# Editing a minibinder against a response regulatory domain protein

The target is a response regulatory domain-containing protein from Bacteroidota.

Target sequence: MKKINSLYVIDDDRIYHFLLKNLFKQNGIDVKTSFFSNGHEAIEALRKDKAGDDVPDLILLDVNMPIMNGWQFLEEYTRLKEMLPKSSVIYMISSSNDIVDINKAKGYNTIVKDYFLKPICKEDLDKIFVAGLS

Starting binder: DPEERARAVAAKAEVIRRALRGLRERGQLENMLELLELAVEKYKREGYDPKYIREFERRREEVRRELQ

Predicted structure:
């Protein structure tokens, strides 16, 4: 059984950071979590850690963010991941189930595992943390 | 686009309301207060429709009284 030890949450909404922290605590999820307000901060964190100690097992990636949005993050991550010691499983999280965004996420199916609607629920957490065994 | 912005703000407000309902069901009044404080602060800073600010301020005061 592969345990999930570390997580990036990349979302510009501080309220959503609060909601996720509480959802994790409520469900007994104890995982090292780093919160970023845009894709650029997250990319810079990945670049600076060449030893790979802080490369996360999971990334929860919002679509709409200032500075570097979720799609721009995926473009940069695709290039960067070849230089990282391990890959992260990425789930995209959005406030909208817009079919255009869902179809665009499918174009990244080699690195984006699934697309969820905000706010994520207990069932979504089960998929994310249990499916991480695959 | 003002209509898309209004719709997005309404969706954000609904997320907050759903979270408050869940916190109340679990008796987590201090967490409700923290969420309401974050919501009021963000909505004021961003200049969102004042009706949301009034709603969240009213609910914040209700929770504050429950905690006394």
């Amino acid at each position: 059984m592969k345990k999930i030890n570390s997580l990036y949450v990349i979302d510009d909404d501080r309220i959503y950071h609060f909601l996720l922290k509480n959802l994790f605590k409520q469900n007994g999820i104890d995982v090292k979590t780093s919160f970023f307000s845009n894709g650029h901060e997250a990319i810079e964190a990945l670049r600076k850690d060449k030893a790979g100690d802080d490369v996360p097992d999971l990334i929860l990636l919002d679509v709409n963010m200032p500075i570097m949005n979720g799609w721009q993050f995926l473009e940069e991550y695709t290039r960067l991941k070849e230089m990282l010691p391990k890959s992260s499983v990425i789930y995209m999280i959005s406030s909208s189930n817009d079919i255009v965004d869902i179809n665009k996420a499918k174009g990244y199916n080699t690195i984006v595992k699934d697309y969820f609607l905000k706010p994520i629920c207990k069932e979504d957490l089960d998929k994310i943390f249990v499916a991480g065994l695959s | 686009d003002p209509e898309e912005r209004a719709r997005a703000v309404a969706a954000k407000a609904e997320v907050i309301r759903r979270a408050l309902r869940g916190l109340r069901e679990r008796g987590q009044l201090e967490n409700m207060l923290e969420l309401l404080e974050l919501a009021v602060e963000k909505y004021k800073r961003e200049g969102y429709d004042p009706k949301y600010i009034r709603e969240f301020e009213r609910r914040r005061e209700e929770v504050r009284r429950e905690l006394q």

Every structure and binding outcome described here is computed, not measured.

## 1. Leu38Val

Binder Leu38, in helix 2, rests against target Phe18. Would Leu38Val make binding worse or better?

Prediction: Neither, so the starting binder remains the template, the best design so far. Valine only grazes target Ile15 and Phe18, but contacts gained and lost elsewhere may balance out.

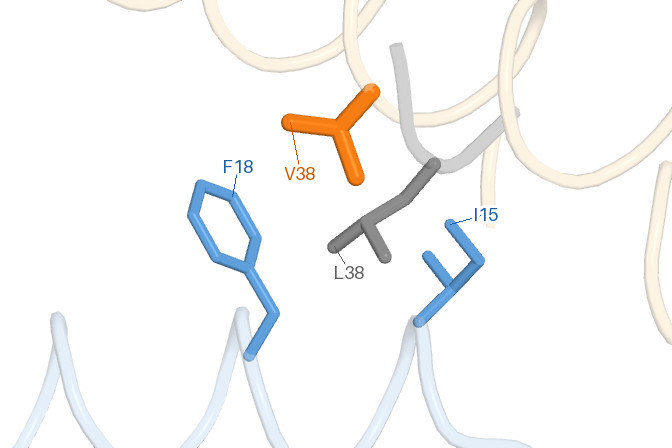
Leu38Val with target Ile15 and Phe18, showing the old side chain in gray, the new in orange and target residues in blue. Here and below, any dashes link polar atoms that lie close in one sampled model; the discussion ignores those that don't recur across predictions.

## 2. Arg18Lys

Binder Arg18, in helix 1, brushes target Pro119. Imagine changing the template only by Arg18Lys. How would affinity compare?

Prediction: Higher affinity, and this becomes the template. Lysine makes no lasting target contact, so the benefit may be indirect. Binder Lys12 replaces binder Lys42 in a salt bridge to target Asp13, and binder Leu23 reaches target Phe18.

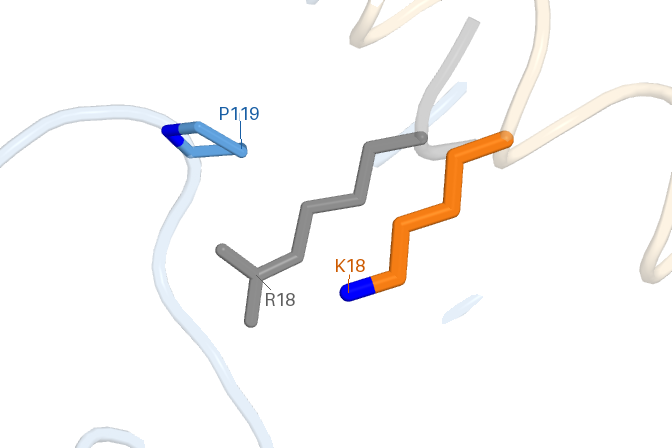
Arg18Lys with target Pro119.

## 3. Leu35Trp

Binder Leu35, in helix 2, nestles against target Phe18 and Leu19. Does binding get worse or better with Leu35Trp?

Prediction: Far worse, most likely. The variant cannot be reliably placed on the target. Tryptophan is probably too bulky for this hydrophobic spot.

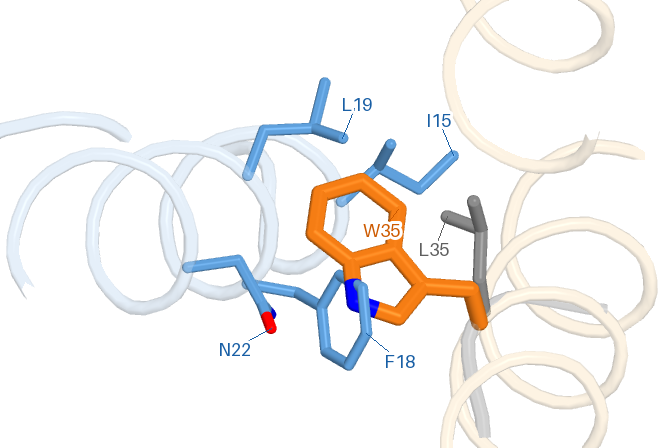
Leu35Trp overlaid on the template's pose, with target Ile15, Phe18, Leu19 and Asn22.

## 4. Arg45Trp

Binder Arg45, in helix 2, has no consistent target contact. Does Arg45Trp improve or worsen binding?

Prediction: Neither; it looks neutral, and arginine stays. Tryptophan also finds no partner, suggesting that this position lies outside the interface.

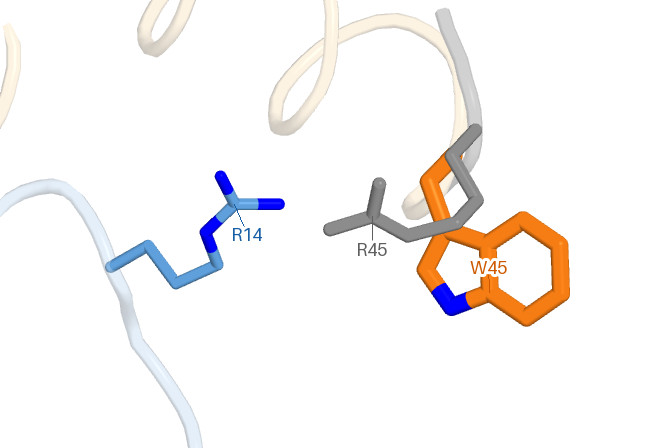
Arg45Trp with target Arg14.

## 5. Leu23Phe

Binder Leu23, in helix 1, lies against target Phe18. Is the Leu23Phe variant worse at binding than the template?

Prediction: No, it's better, and the edit is kept. Phenylalanine meets target Phe18 and Asn22, while binder Asn31 regains a hydrogen bond to that asparagine. The broader ring probably covers this patch more fully.

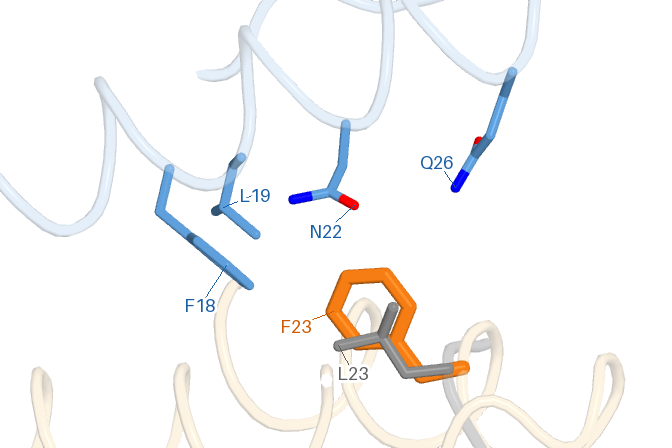
Leu23Phe with target Phe18, Leu19, Asn22 and Gln26.

## 6. Asn31Met+Glu34Phe

Binder Asn31 and Glu34, in helix 2, touch target Phe18, and Asn31 hydrogen-bonds to target Asn22. Would Asn31Met+Glu34Phe make binding worse or better?

Prediction: Far worse. Both replacements still touch Phe18, but the hydrogen bond disappears, as does binder Lys12's salt bridge. Losing these polar links may matter, though neither edit can be blamed individually.

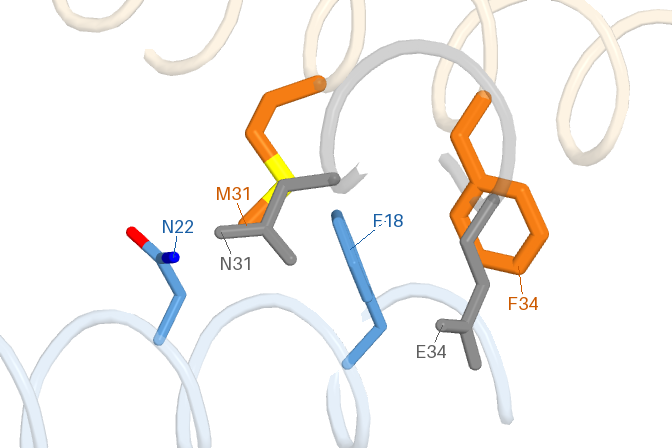
Asn31Met+Glu34Phe with target Phe18 and Asn22.

## 7. Lys12Thr+Leu35Lys

Binder Lys12, in helix 1, pairs with target Asp13, while binder Leu35 contacts target Phe18 and Leu19. Imagine making Lys12Thr+Leu35Lys. How would affinity compare?

Prediction: Much lower than the template's. No dependable binding arrangement emerges. Removing a salt bridge and pushing a charge against hydrophobic residues could both contribute.

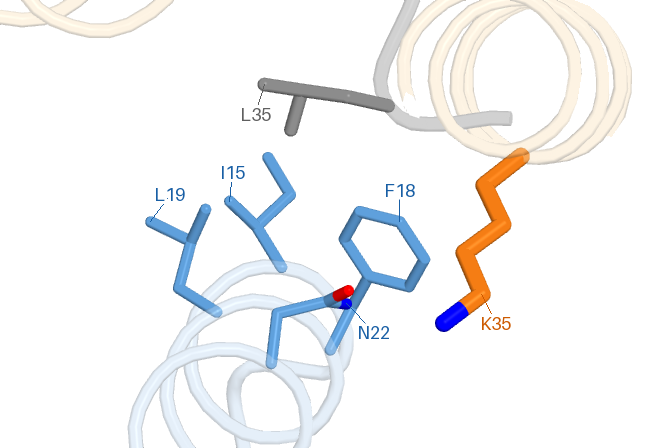
Leu35Lys overlaid on the template's pose, with target Ile15, Phe18, Leu19 and Asn22.

## 8. Arg26Lys

Binder Arg26, in helix 1, skims target Gln26. Does binding get worse or better with Arg26Lys?

Prediction: Most likely neither, so the template stands. Lysine hydrogen-bonds to Gln26, but competition from water may leave that bond worth little.

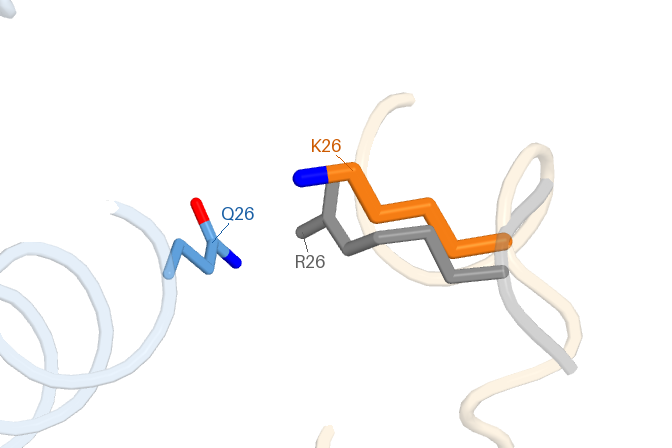
Arg26Lys with target Gln26.

## 9. Glu34Met+Leu35Tyr

Binder Glu34 and Leu35 both meet target Phe18, and Leu35 also meets target Leu19. Does Glu34Met+Leu35Tyr improve or worsen binding?

Prediction: It worsens it greatly. The binder sits differently: methionine touches target Leu19, while tyrosine contacts target Ile15 and hydrogen-bonds to target Asp13. Tyrosine may not fit leucine's place, although either edit could drive the shift.

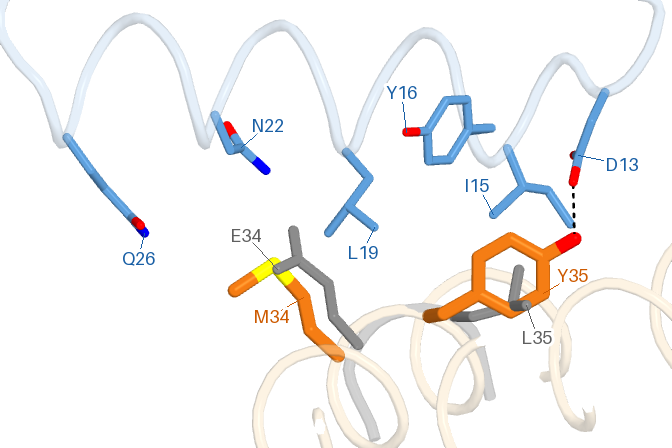
Glu34Met+Leu35Tyr with the old binder overlaid on the new pose, beside target Asp13, Ile15, Tyr16, Leu19, Asn22 and Gln26.

## 10. Ile16Ala

Binder Ile16, in helix 1, presses against target Ile15. Is the Ile16Ala variant worse at binding than the template?

Prediction: Yes, far worse. Alanine loses that contact, and binder Lys12's salt bridge goes too. The short side chain probably leaves a hydrophobic gap that new contacts with target Ser95 and Lys118 cannot offset.

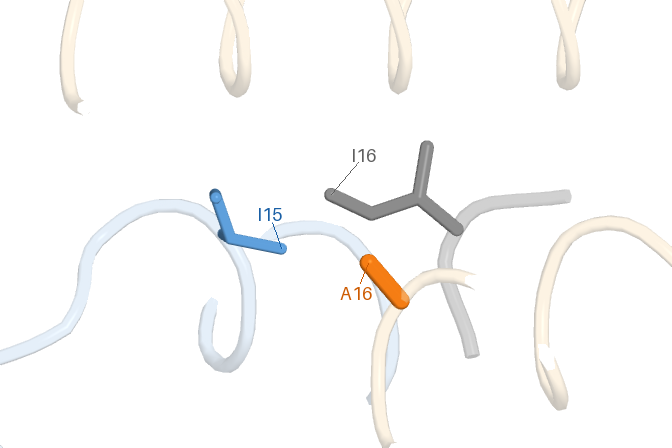
Ile16Ala with target Ile15.

## 11. Lys12Arg+Ala39Phe

Binder Lys12 pairs with target Asp13, and binder Ala39, in helix 2, just reaches target Ile15. Would Lys12Arg+Ala39Phe make binding worse or better?

Prediction: Far worse. Arginine preserves the salt bridge, and phenylalanine meets Ile15, which parts from binder Ile16. The ring may displace useful packing, but this pair alone cannot establish that.

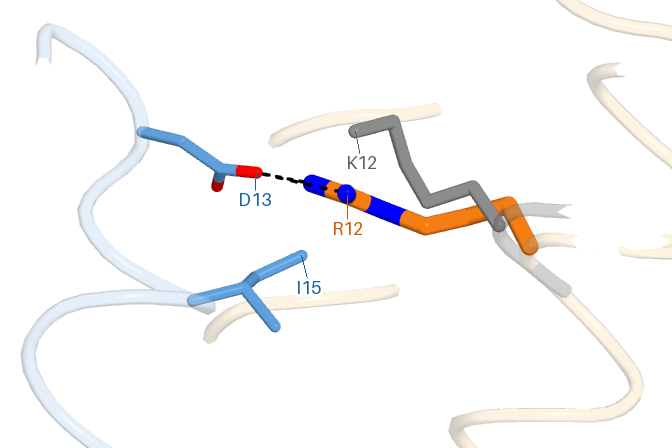
Lys12Arg with target Asp13 and Ile15.

## 12. Ala39Trp

Binder Ala39 lightly touches target Ile15. Imagine a variant differing only by Ala39Trp. How would its affinity compare?

Prediction: Much lower than the template's. Tryptophan contacts Ile15 at the expense of binder Ile16, suggesting that bulk here wedges the surfaces apart.

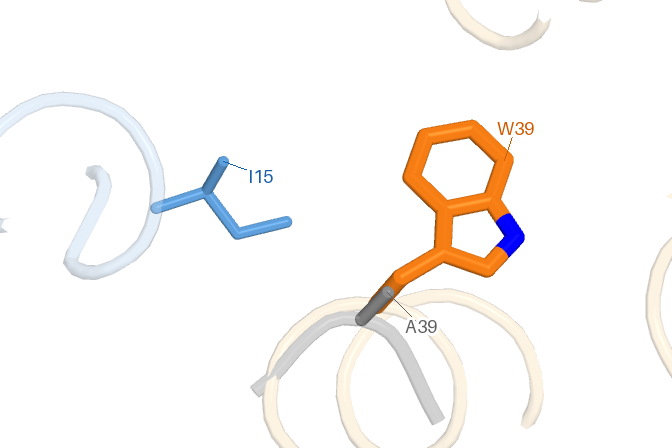
Ala39Trp with target Ile15.

## 13. Arg26Pro+Leu35Lys

Binder Arg26 grazes target Gln26, and binder Leu35 rests on target Phe18 and Leu19. Does binding get worse or better with Arg26Pro+Leu35Lys?

Prediction: Far worse, most likely. The binder's placement becomes uncertain. Proline may disturb helix 1, and lysine probably suits the hydrophobic patch poorly, but their effects cannot be separated.

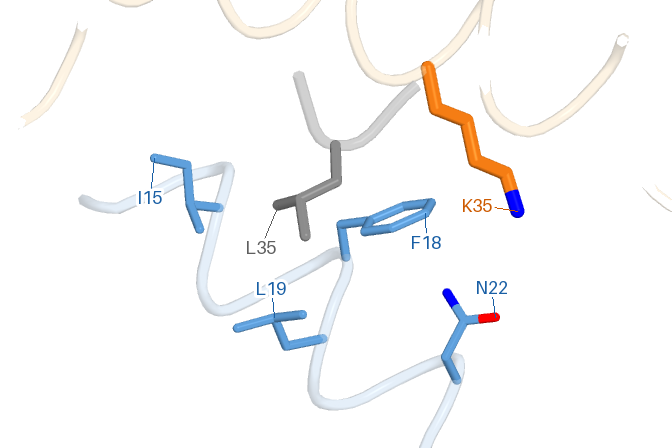
Leu35Lys overlaid on the template's pose, with target Ile15, Phe18, Leu19 and Asn22.

## 14. Ala19Met

Binder Ala19, in helix 1, makes slight contact with target Leu19. Does Ala19Met improve or worsen binding?

Prediction: It worsens it sharply. Methionine reaches target Phe18 and Leu19, but binder Leu35 loses its contact with the latter. The longer side chain seems to crowd out a better-fitting neighbor.

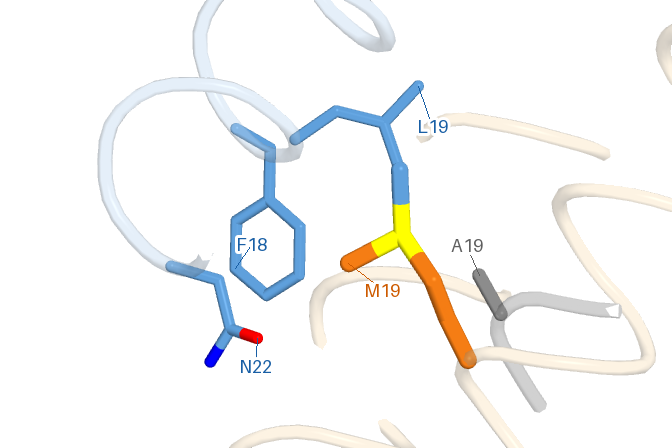
Ala19Met with target Phe18, Leu19 and Asn22.

## 15. Ala39Phe

Binder Ala39 sits just within reach of target Ile15. Is the variant with Ala39Phe alone worse at binding than the template?

Prediction: Yes, far worse. Phenylalanine again takes Ile15 away from binder Ile16, probably through crowding. This edit is enough to cause a large loss without Lys12Arg.

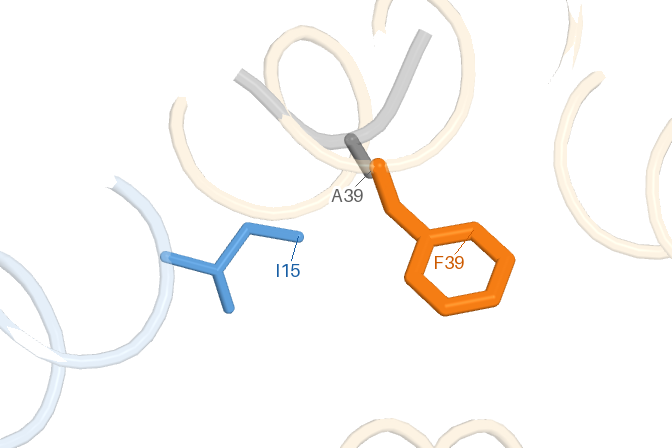
Ala39Phe with target Ile15.

## 16. Glu4Asp+Lys12His

In binder helix 1, Glu4 has no regular target partner, while Lys12 forms a salt bridge with target Asp13. Imagine making Glu4Asp+Lys12His. How would affinity compare?

Prediction: Higher affinity, and both edits join the template. Histidine hydrogen-bonds to Asp13 and leans on target Tyr16, while binder Lys42 regains its salt bridge to Asp13. Binder Asp4 makes no stable target contact, so histidine is the likelier contributor, though neither edit is tested alone.

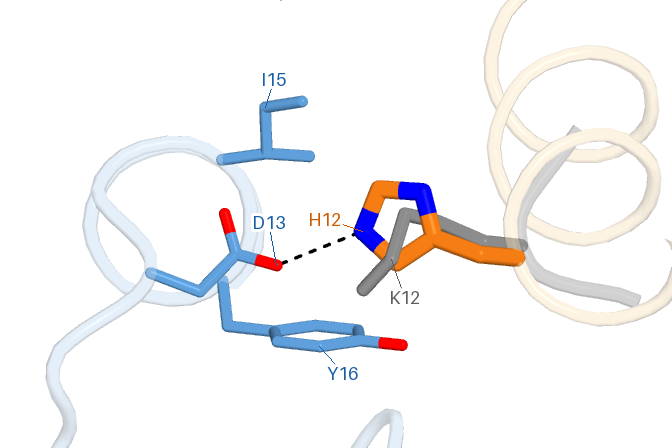
Lys12His with target Asp13, Ile15 and Tyr16.

## 17. Val15Tyr

Binder Val15, in helix 1, sits against target Pro119. Does binding get worse or better with Val15Tyr?

Prediction: Worse, most likely. Tyrosine keeps that contact and adds target Leu19, but binder Lys42 loses its salt bridge. The larger ring may nudge the binder out of alignment.

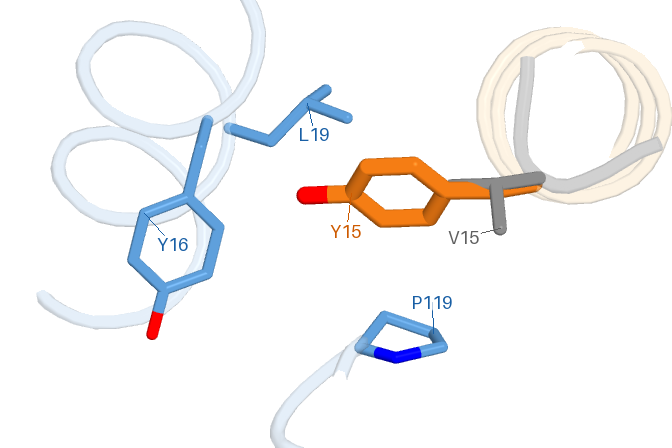
Val15Tyr with target Tyr16, Leu19 and Pro119.

## 18. Phe23Tyr+Leu35Glu

Binder Phe23 covers target Phe18, Leu19 and Asn22, while binder Leu35 contacts target Ile15, Phe18 and Leu19. Does Phe23Tyr+Leu35Glu improve or worsen binding?

Prediction: It worsens it severely. No convincing complex emerges. Burying glutamate's charge is a plausible cause, though tyrosine's hydroxyl could also contribute.

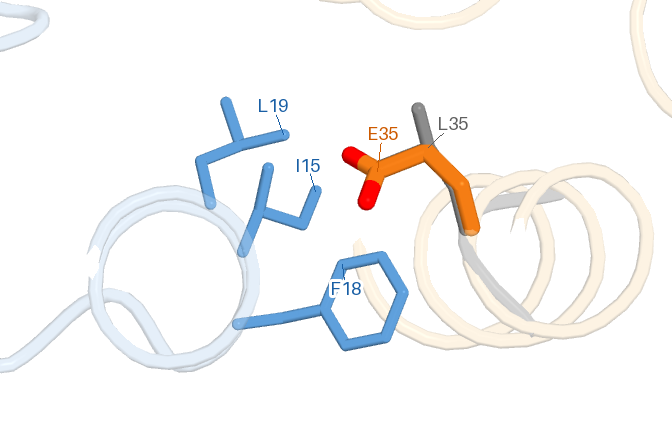
Leu35Glu overlaid on the template's pose, with target Ile15, Phe18 and Leu19.

## The resulting design

The best design carries Glu4Asp+Lys12His+Arg18Lys+Leu23Phe and is predicted to bind far better than the starting binder.

Final sequence: DPEDRARAVAAHAEVIRKALRGFRERGQLENMLELLELAVEKYKREGYDPKYIREFERRREEVRRELQ

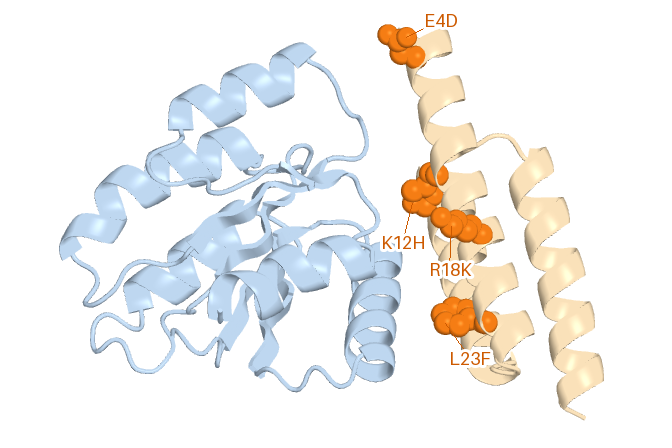
The final complex, with the target in pale blue, the binder in pale orange and side chains that differ from the start as orange spheres.

## What this target wants from a binder

The predictions favor closely fitted hydrophobic side chains over target Ile15, Phe18 and Leu19. Binder Ile16, Phe23 and Leu35 supply them, supported by Glu34 and Leu38, the latter replaceable by valine. Binder Val15 suits target Pro119 better than tyrosine does.

Around that patch, they favor polar partners: binder His12 and the positive Lys42 for target Asp13, and binder Asn31 for target Asn22. Lysine is preferred to arginine at binder position 18, perhaps indirectly.

On the binder, they argue against shrinking Ile16, enlarging Ala19 or Ala39, or giving position 35 a large ring or a charge, although charges there appear only in paired edits. Extra bulk is expected to hurt when it displaces packing that already fits.